# Side-chain requirements of a nanobody against a DUF4253 protein

The starting design is a 124-residue nanobody modelled against the strands and loops of a DUF4253 domain-containing protein from Gammaproteobacteria. All structures and changes in binding described here are computational predictions, not experimental observations.

Target sequence: MGLDISFVACPRDDITEAGAFRKVNALLQWVNNNVMAVANCAYIPISKEDLEKLQGTLNQLTTDNCQELFPTQEGFFYGSTEYDEHYWEDVADVKAWVDETLAHFEFEENILFFSAWW

Starting design: QVQLQESGGGLVQAGGSLRLSCTTSGRSFILLQLSWFRQAPGEEREFVGAINQLNGNTYYADSVKGRFTISRDNAKNTFYLQMNSLKTEDTAVYYCAALAVDVEGDTLEYFYYWGQGTQVTVSS

The predicted pose of the binder on its target:
Amino acid sequence: MGLDISFVACPRDDITEAGAFRKVNALLQWVNNNVMAVANCAYIPISKEDLEKLQGTLNQLTTDNCQELFPTQEGFFYGSTEYDEHYWEDVADVKAWVDETLAHFEFEENILFFSAWW
Amino acid sequence: QVQLQESGGGLVQAGGSLRLSCTTSGRSFILLQLSWFRQAPGEEREFVGAINQLNGNTYYADSVKGRFTISRDNAKNTFYLQMNSLKTEDTAVYYCAALAVDVEGDTLEYFYYWGQGTQVTVSS
């Protein structure tokens, strides 16, 4: 049991997992606030522009602004809401994934979806 | 286009069990998620549970956890809602729903599709 986040790519012939994160509740909060309200198990389309916005947010994070720009979210099974070393490891993991995806993902040939299960 | 057809509804006594079926059909689509909803008279449609087509994970509303189970048979293009330990408050029209990507056109589009519903009545 726990918050599972999946980015799902849908090319014309199948669906695949494009990314996965566990208990990164700040990412769930970011999508909820910046893309659209997230219901449990819902698929939310993520545009290239959405990822560019996320990339910009992650690139400017500091210990002084993270609670405003990339806040954690309370919830049953969401994991810790502390802004500690694990929070920053998660930020780095998400940033690495976003950077790679913006460099290589073919948005014109695929739909990218965000999905969260908790 | 996806078409959904529910079956298996009926009258059952409290404490009993019932299994609903939803058959998916159509062409040129990719399923992302299959779900069950229900609607009692005078109430809004309520989420019951869902299955993720990529990994098979299931999720349920708190009101049915431990009593209801979703499963699928991809060979028959059918998914099921097994309802156990039924209560009178489970009385409702049950709908299956699908999120699917239409792959026929030049641009990929996604849509939500709904069945017509099947009545479940739980008597005391």

Residues are numbered sequentially along each chain, without an antibody numbering scheme. In the binder's first complementarity-determining region (CDR1), Ile30 lies against target Cys10, Arg12, Asp13 and Asp14, Leu32 meets target Ile15, Tyr43 and Phe113, and Gln33 hydrogen-bonds to the backbone of target Cys41. In CDR2, Asn52 hydrogen-bonds to target Tyr43, Leu54 covers target Ile15, Thr16 and Glu17, and Tyr59 rests on target Trp117. CDR3 adds nonpolar contacts and holds target Arg12 through backbone hydrogen bonds.

## 1. Position 30

Changing binder isoleucine 30 to tyrosine lowers predicted affinity relative to the starting design. Isoleucine fits against target Cys10 and the charged loop beyond it, whereas the tyrosine variant cannot be placed reliably. The ring may be a poor match for a site that accommodates a compact, branched side chain.

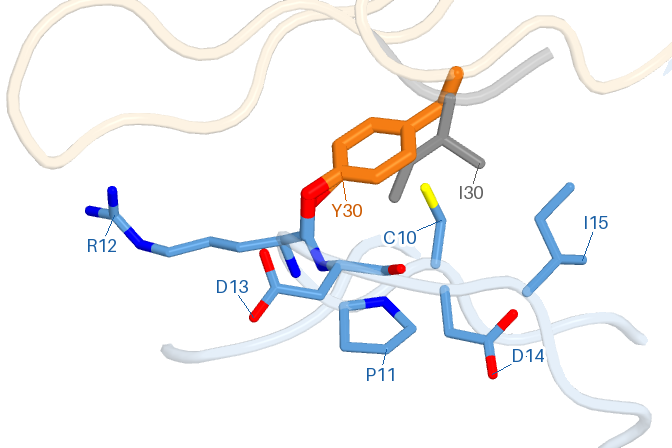
Isoleucine 30 to tyrosine, with the old side chain in gray, the new one in orange and target Cys10 through Ile15 in blue. Dashes in these pictures mark polar contacts in a single prediction; a bond that most other predictions lack is treated as absent in the text.

## 2. Positions 32 and 54

A design combining leucine 32 to phenylalanine with leucine 54 to asparagine ranks lower than the start. Both leucines originally touch target Ile15, and the variant has no dependable pose. Added bulk in CDR1 or lost hydrophobic surface in CDR2 could be responsible.

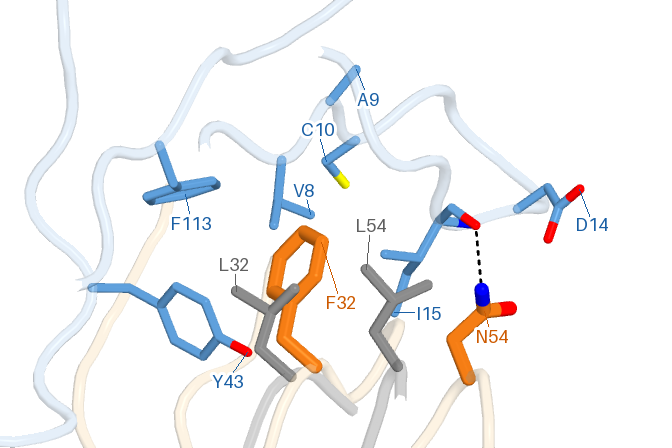
Leucine 32 to phenylalanine and leucine 54 to asparagine, with target Ile15, Tyr43 and Phe113.

## 3. Position 30

With isoleucine 30 to lysine, predicted affinity is lower than at the start. Target Asp13 and Asp14 might seem to invite a positive charge, but target Arg12 is also adjacent, and no trustworthy arrangement emerges. The tyrosine and lysine results together suggest that compact nonpolar packing matters here.

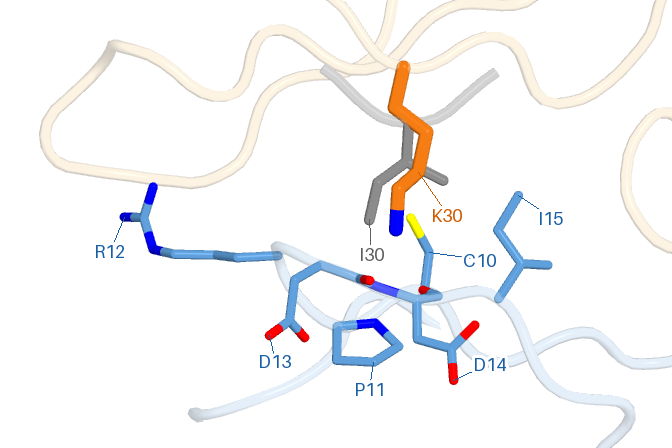
Isoleucine 30 to lysine, beside target Cys10, Arg12, Asp13 and Asp14.

## 4. Positions 54 and 58

Leucine 54 to lysine, paired with threonine 58 to valine, ranks lower than the starting design. Binder Thr58 has no persistent target contact, while Leu54 lies along target Ile15 to Glu17. Lysine could in principle pair with that glutamate, but the pose is too uncertain to support a salt bridge or to separate the substitutions.

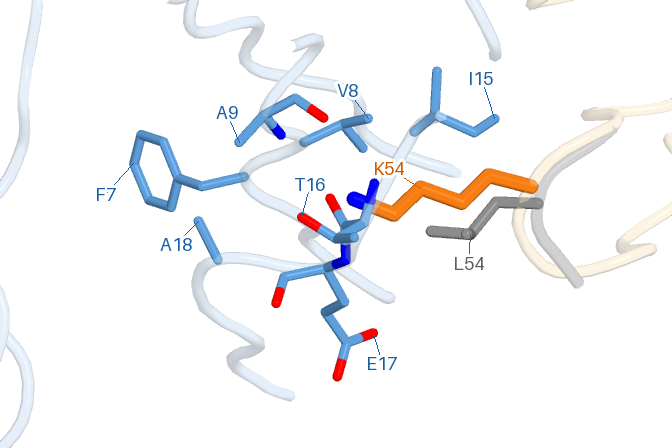
Leucine 54 to lysine, with the variant superimposed on the earlier design's pose near target Ile15, Thr16 and Glu17.

## 5. Position 59

The single substitution of tyrosine 59 to serine gives higher predicted affinity than the start. Serine keeps the contact with target Trp117 and adds hydrogen bonds to target Asn40 and the backbone of target Trp118. Binder Gln33 and Ala50 now also reach Trp117, and Ala50 meets target Cys41. The smaller side chain plausibly lets this edge of the interface settle closer. This design becomes the current lead.

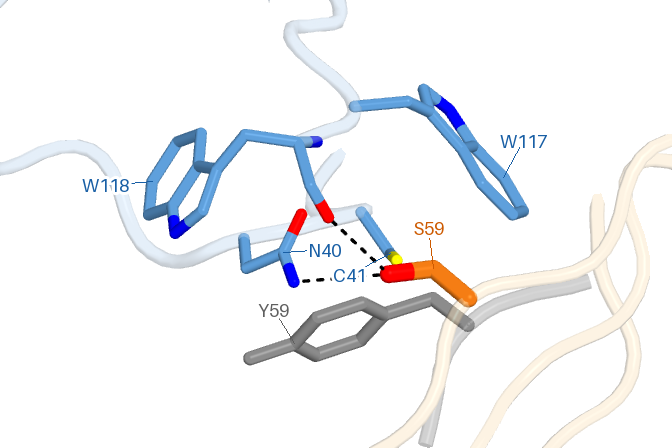
Tyrosine 59 to serine, among target Asn40, Cys41, Trp117 and Trp118.

## 6. Positions 32 and 54

Introducing leucine 32 to tyrosine and leucine 54 to phenylalanine leaves predicted affinity far lower than in the current lead. The leucine contacts around target Ile15 give way to an unresolved placement. Two aromatic rings may crowd this surface, although their individual effects are unknown.

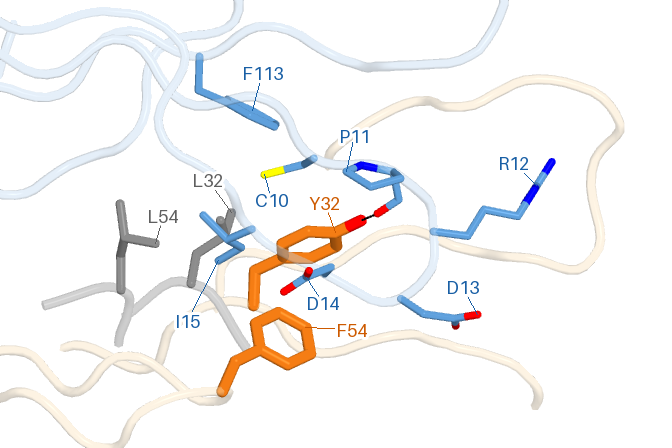
Leucine 32 to tyrosine and leucine 54 to phenylalanine, with target Cys10 through Ile15 and Phe113.

## 7. Positions 53 and 59

Glutamine 53 to arginine, together with serine 59 to tyrosine, ranks lower than the current lead. Arginine rests against target Ile15, which glutamine only grazes. Tyrosine contacts target Cys41 and Trp117 but lacks serine's hydrogen bonds. Binder Gln33 also loses target Trp117, and binder Asp106 loses its backbone bond to target Arg12. Given design 5, the return to tyrosine probably contributes to the decline.

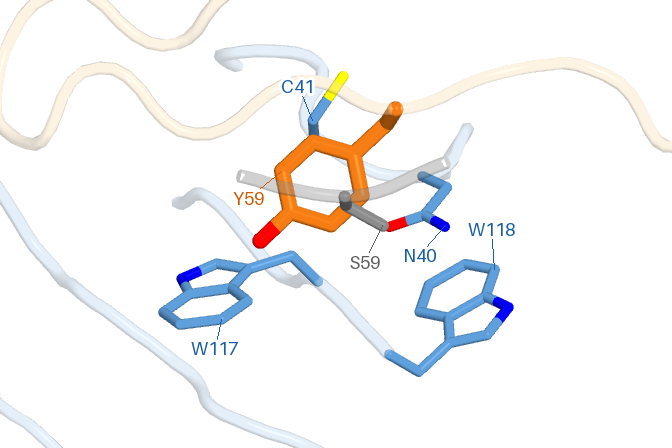
Serine 59 to tyrosine, near target Asn40, Cys41, Trp117 and Trp118.

## 8. Position 32

Shortening leucine 32 to valine lowers predicted affinity. Valine retains target Tyr43 and Phe113 but no longer reaches target Ile15. Binder Gln33 parts from target Trp117, and binder Ser59 loses its bond to target Trp118, suggesting that leucine's length helps seat the neighbouring interface.

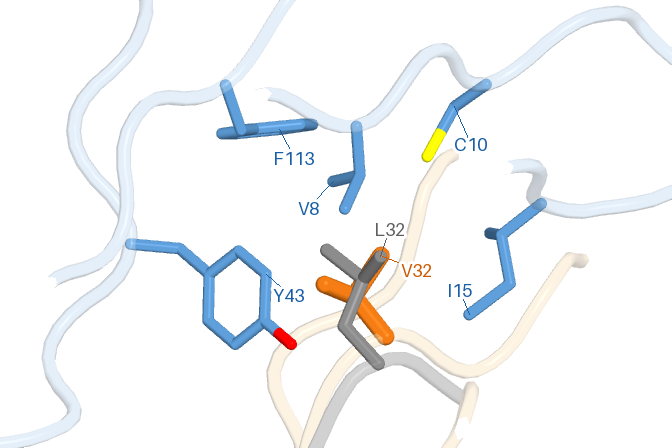
Leucine 32 to valine, facing target Ile15, Tyr43 and Phe113.

## 9. Positions 30 and 31

The design carrying isoleucine 30 to leucine and leucine 31 to methionine ranks far lower than the current lead. Binder Leu31 only brushes target Ile15, whereas Ile30 sits against the target's Arg12 loop. The variant has no reliable placement, so contacts cannot explain why such conservative CDR1 substitutions cost so much.

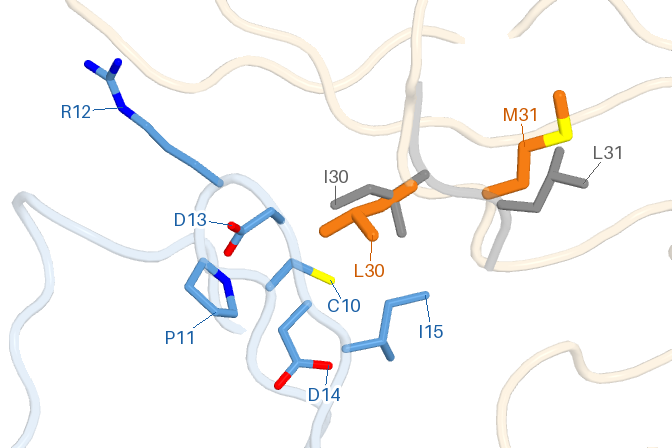
Isoleucine 30 to leucine and leucine 31 to methionine, beside target Cys10 through Ile15.

## 10. Positions 107 and 110

Threonine 107 to valine with tyrosine 110 to alanine ranks higher, and both CDR3 substitutions pass into the current lead alongside Ser59. Binder position 107 remains marginal to target Arg12. Alanine keeps tyrosine's contact with target Phe113 but gives up target Pro45. The ring appears dispensable, although these contacts do not account for the gain.

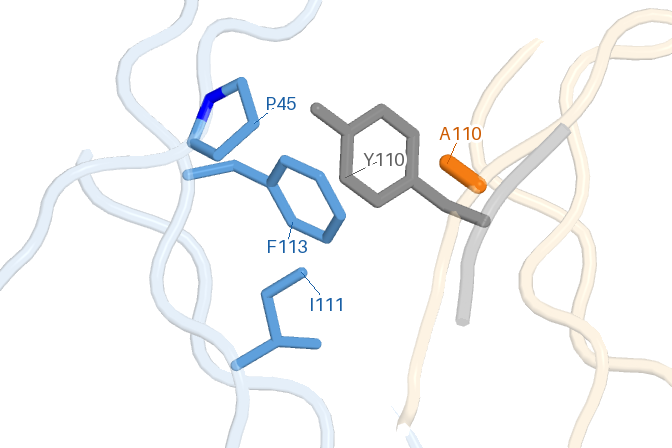
Tyrosine 110 to alanine, near target Pro45, Ile111 and Phe113.

## 11. Positions 52 and 103

Predicted affinity is far lower after changing asparagine 52 to glutamine and valine 103 to threonine. In the current lead, binder Asn52 lies against target Trp117; glutamine keeps this contact and adds a hydrogen bond to target Tyr43. Threonine preserves valine's interactions with target Arg12, while binder Ala50 loses target Cys41. These modest changes do not explain so large a drop, and an added hydrogen bond evidently guarantees no improvement.

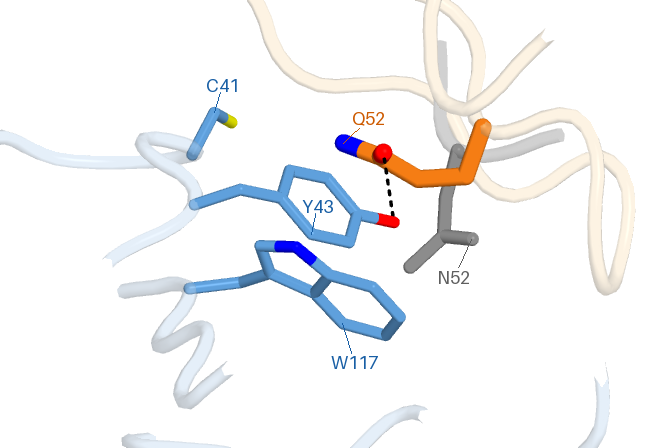
Asparagine 52 to glutamine, with target Cys41, Tyr43 and Trp117.

## 12. Positions 54 and 106

Combining leucine 54 to phenylalanine with aspartate 106 to glutamine yields a design that ranks far lower. The contacts offer no explanation: phenylalanine still covers target Ile15 to Glu17, and glutamine keeps the backbone bond to target Arg12. An awkward aromatic fit or the removal of negative charge near that arginine might contribute.

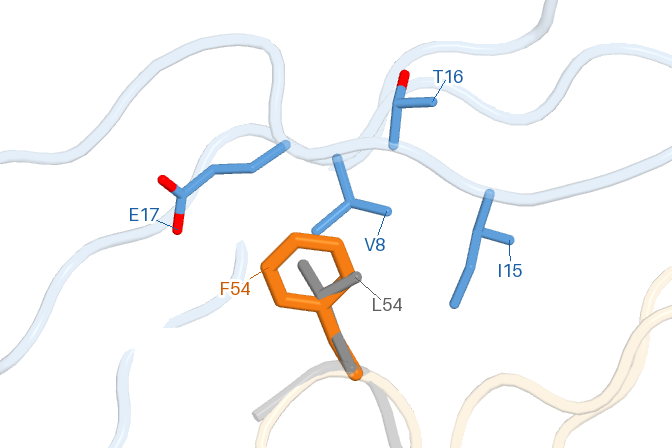
Leucine 54 to phenylalanine, against target Val8, Ile15, Thr16 and Glu17.

## 13. Positions 54 and 101

With leucine 54 to aspartate and valine 101 to isoleucine, predicted affinity is much lower than in the current lead. No well-defined pose is found. Aspartate would replace nonpolar packing with a negative charge near target Glu17, while isoleucine could crowd valine's site on target Cys10 and Phe113. Either effect is plausible.

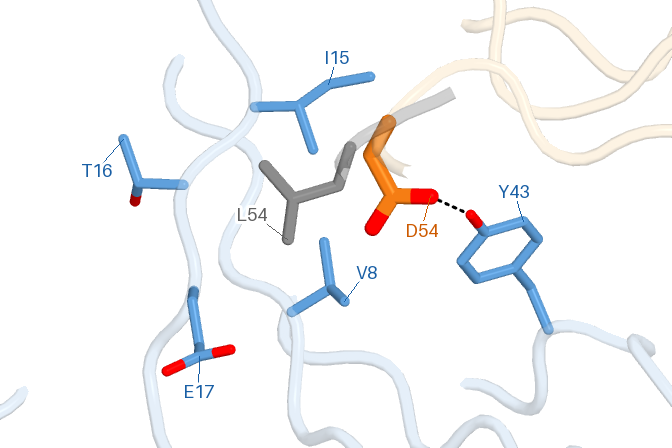
Leucine 54 to aspartate, near target Ile15, Thr16, Glu17 and Tyr43.

## 14. Positions 33 and 54

Glutamine 33 to asparagine plus leucine 54 to glycine ranks far lower than the current lead. The binder's placement becomes uncertain. The shorter amide may fail to reach target Cys41, Tyr43 and Trp117, and glycine has no side chain to lay along target Ile15 to Glu17.

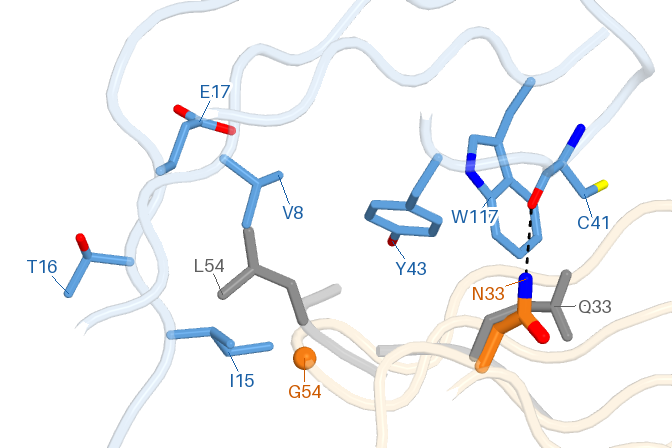
Glutamine 33 to asparagine and leucine 54 to glycine, with target Ile15, Glu17, Cys41, Tyr43 and Trp117.

## 15. Positions 33 and 103

Changing glutamine 33 to methionine and valine 103 to threonine gives higher predicted affinity, and both substitutions are kept. Methionine forgoes the hydrogen bond to target Cys41 but stays against target Tyr43 and Trp117, whose rings may suit its flexible, sulfur-containing chain. Threonine maintains the interactions with target Arg12, and binder Ala50 loses target Cys41. Design 11 shares both of these features, which points to positions 33 and 52 as the source of the opposite outcomes, although neither substitution here is tested alone.

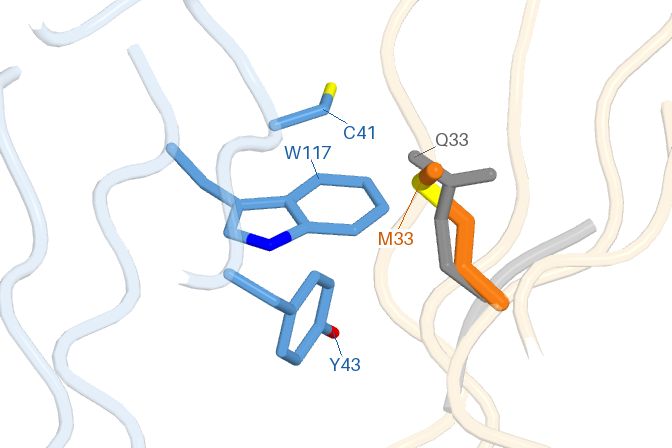
Glutamine 33 to methionine, beside target Cys41, Tyr43 and Trp117.

## The resulting interface

Design 15 is the best overall and ranks far higher than the start, with a confidently predicted interface. It carries Met33, Ser59, Thr103, Val107 and Ala110.

Final design: QVQLQESGGGLVQAGGSLRLSCTTSGRSFILLMLSWFRQAPGEEREFVGAINQLNGNTSYADSVKGRFTISRDNAKNTFYLQMNSLKTEDTAVYYCAALAVDTEGDVLEAFYYWGQGTQVTVSS

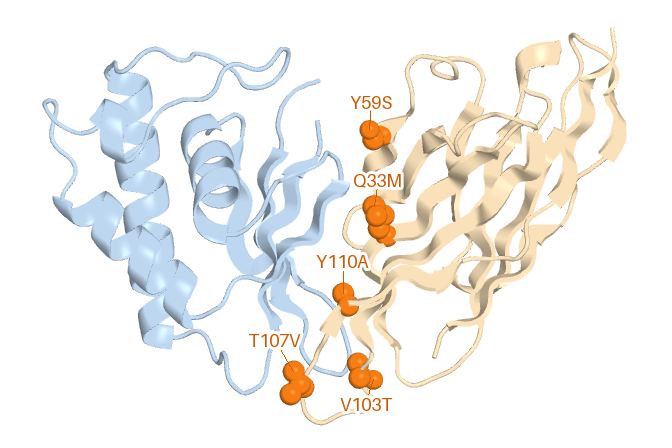
The whole final complex, with the target in pale blue, the binder in pale orange and side chains that differ from the start as orange spheres.

The predictions favor medium-sized nonpolar side chains across the centre of the interface: binder Ile30 beside target Cys10 and its adjoining loop, Leu32 on target Tyr43 and Phe113, Met33 on target Tyr43 and Trp117, and Leu54 along target Ile15 to Glu17. In CDR3, Leu99, Val101 and Leu108 extend this packing, while the backbone at positions 103, 105 and 106 holds target Arg12. A small hydrogen-bonding serine at binder position 59 is the only individually isolated gain, and alanine suffices at position 110.

The predictions disfavor tyrosine or lysine at binder position 30, a shorter side chain at 32 and tyrosine at 59. Aromatic residues at 32, glutamine at 52 or 106, and every tested replacement of Leu54 also accompany lower predicted affinity, though always alongside another substitution. Overall, the modelled target favors closely fitted aliphatic side chains over added bulk or charge, even where its own surface is charged.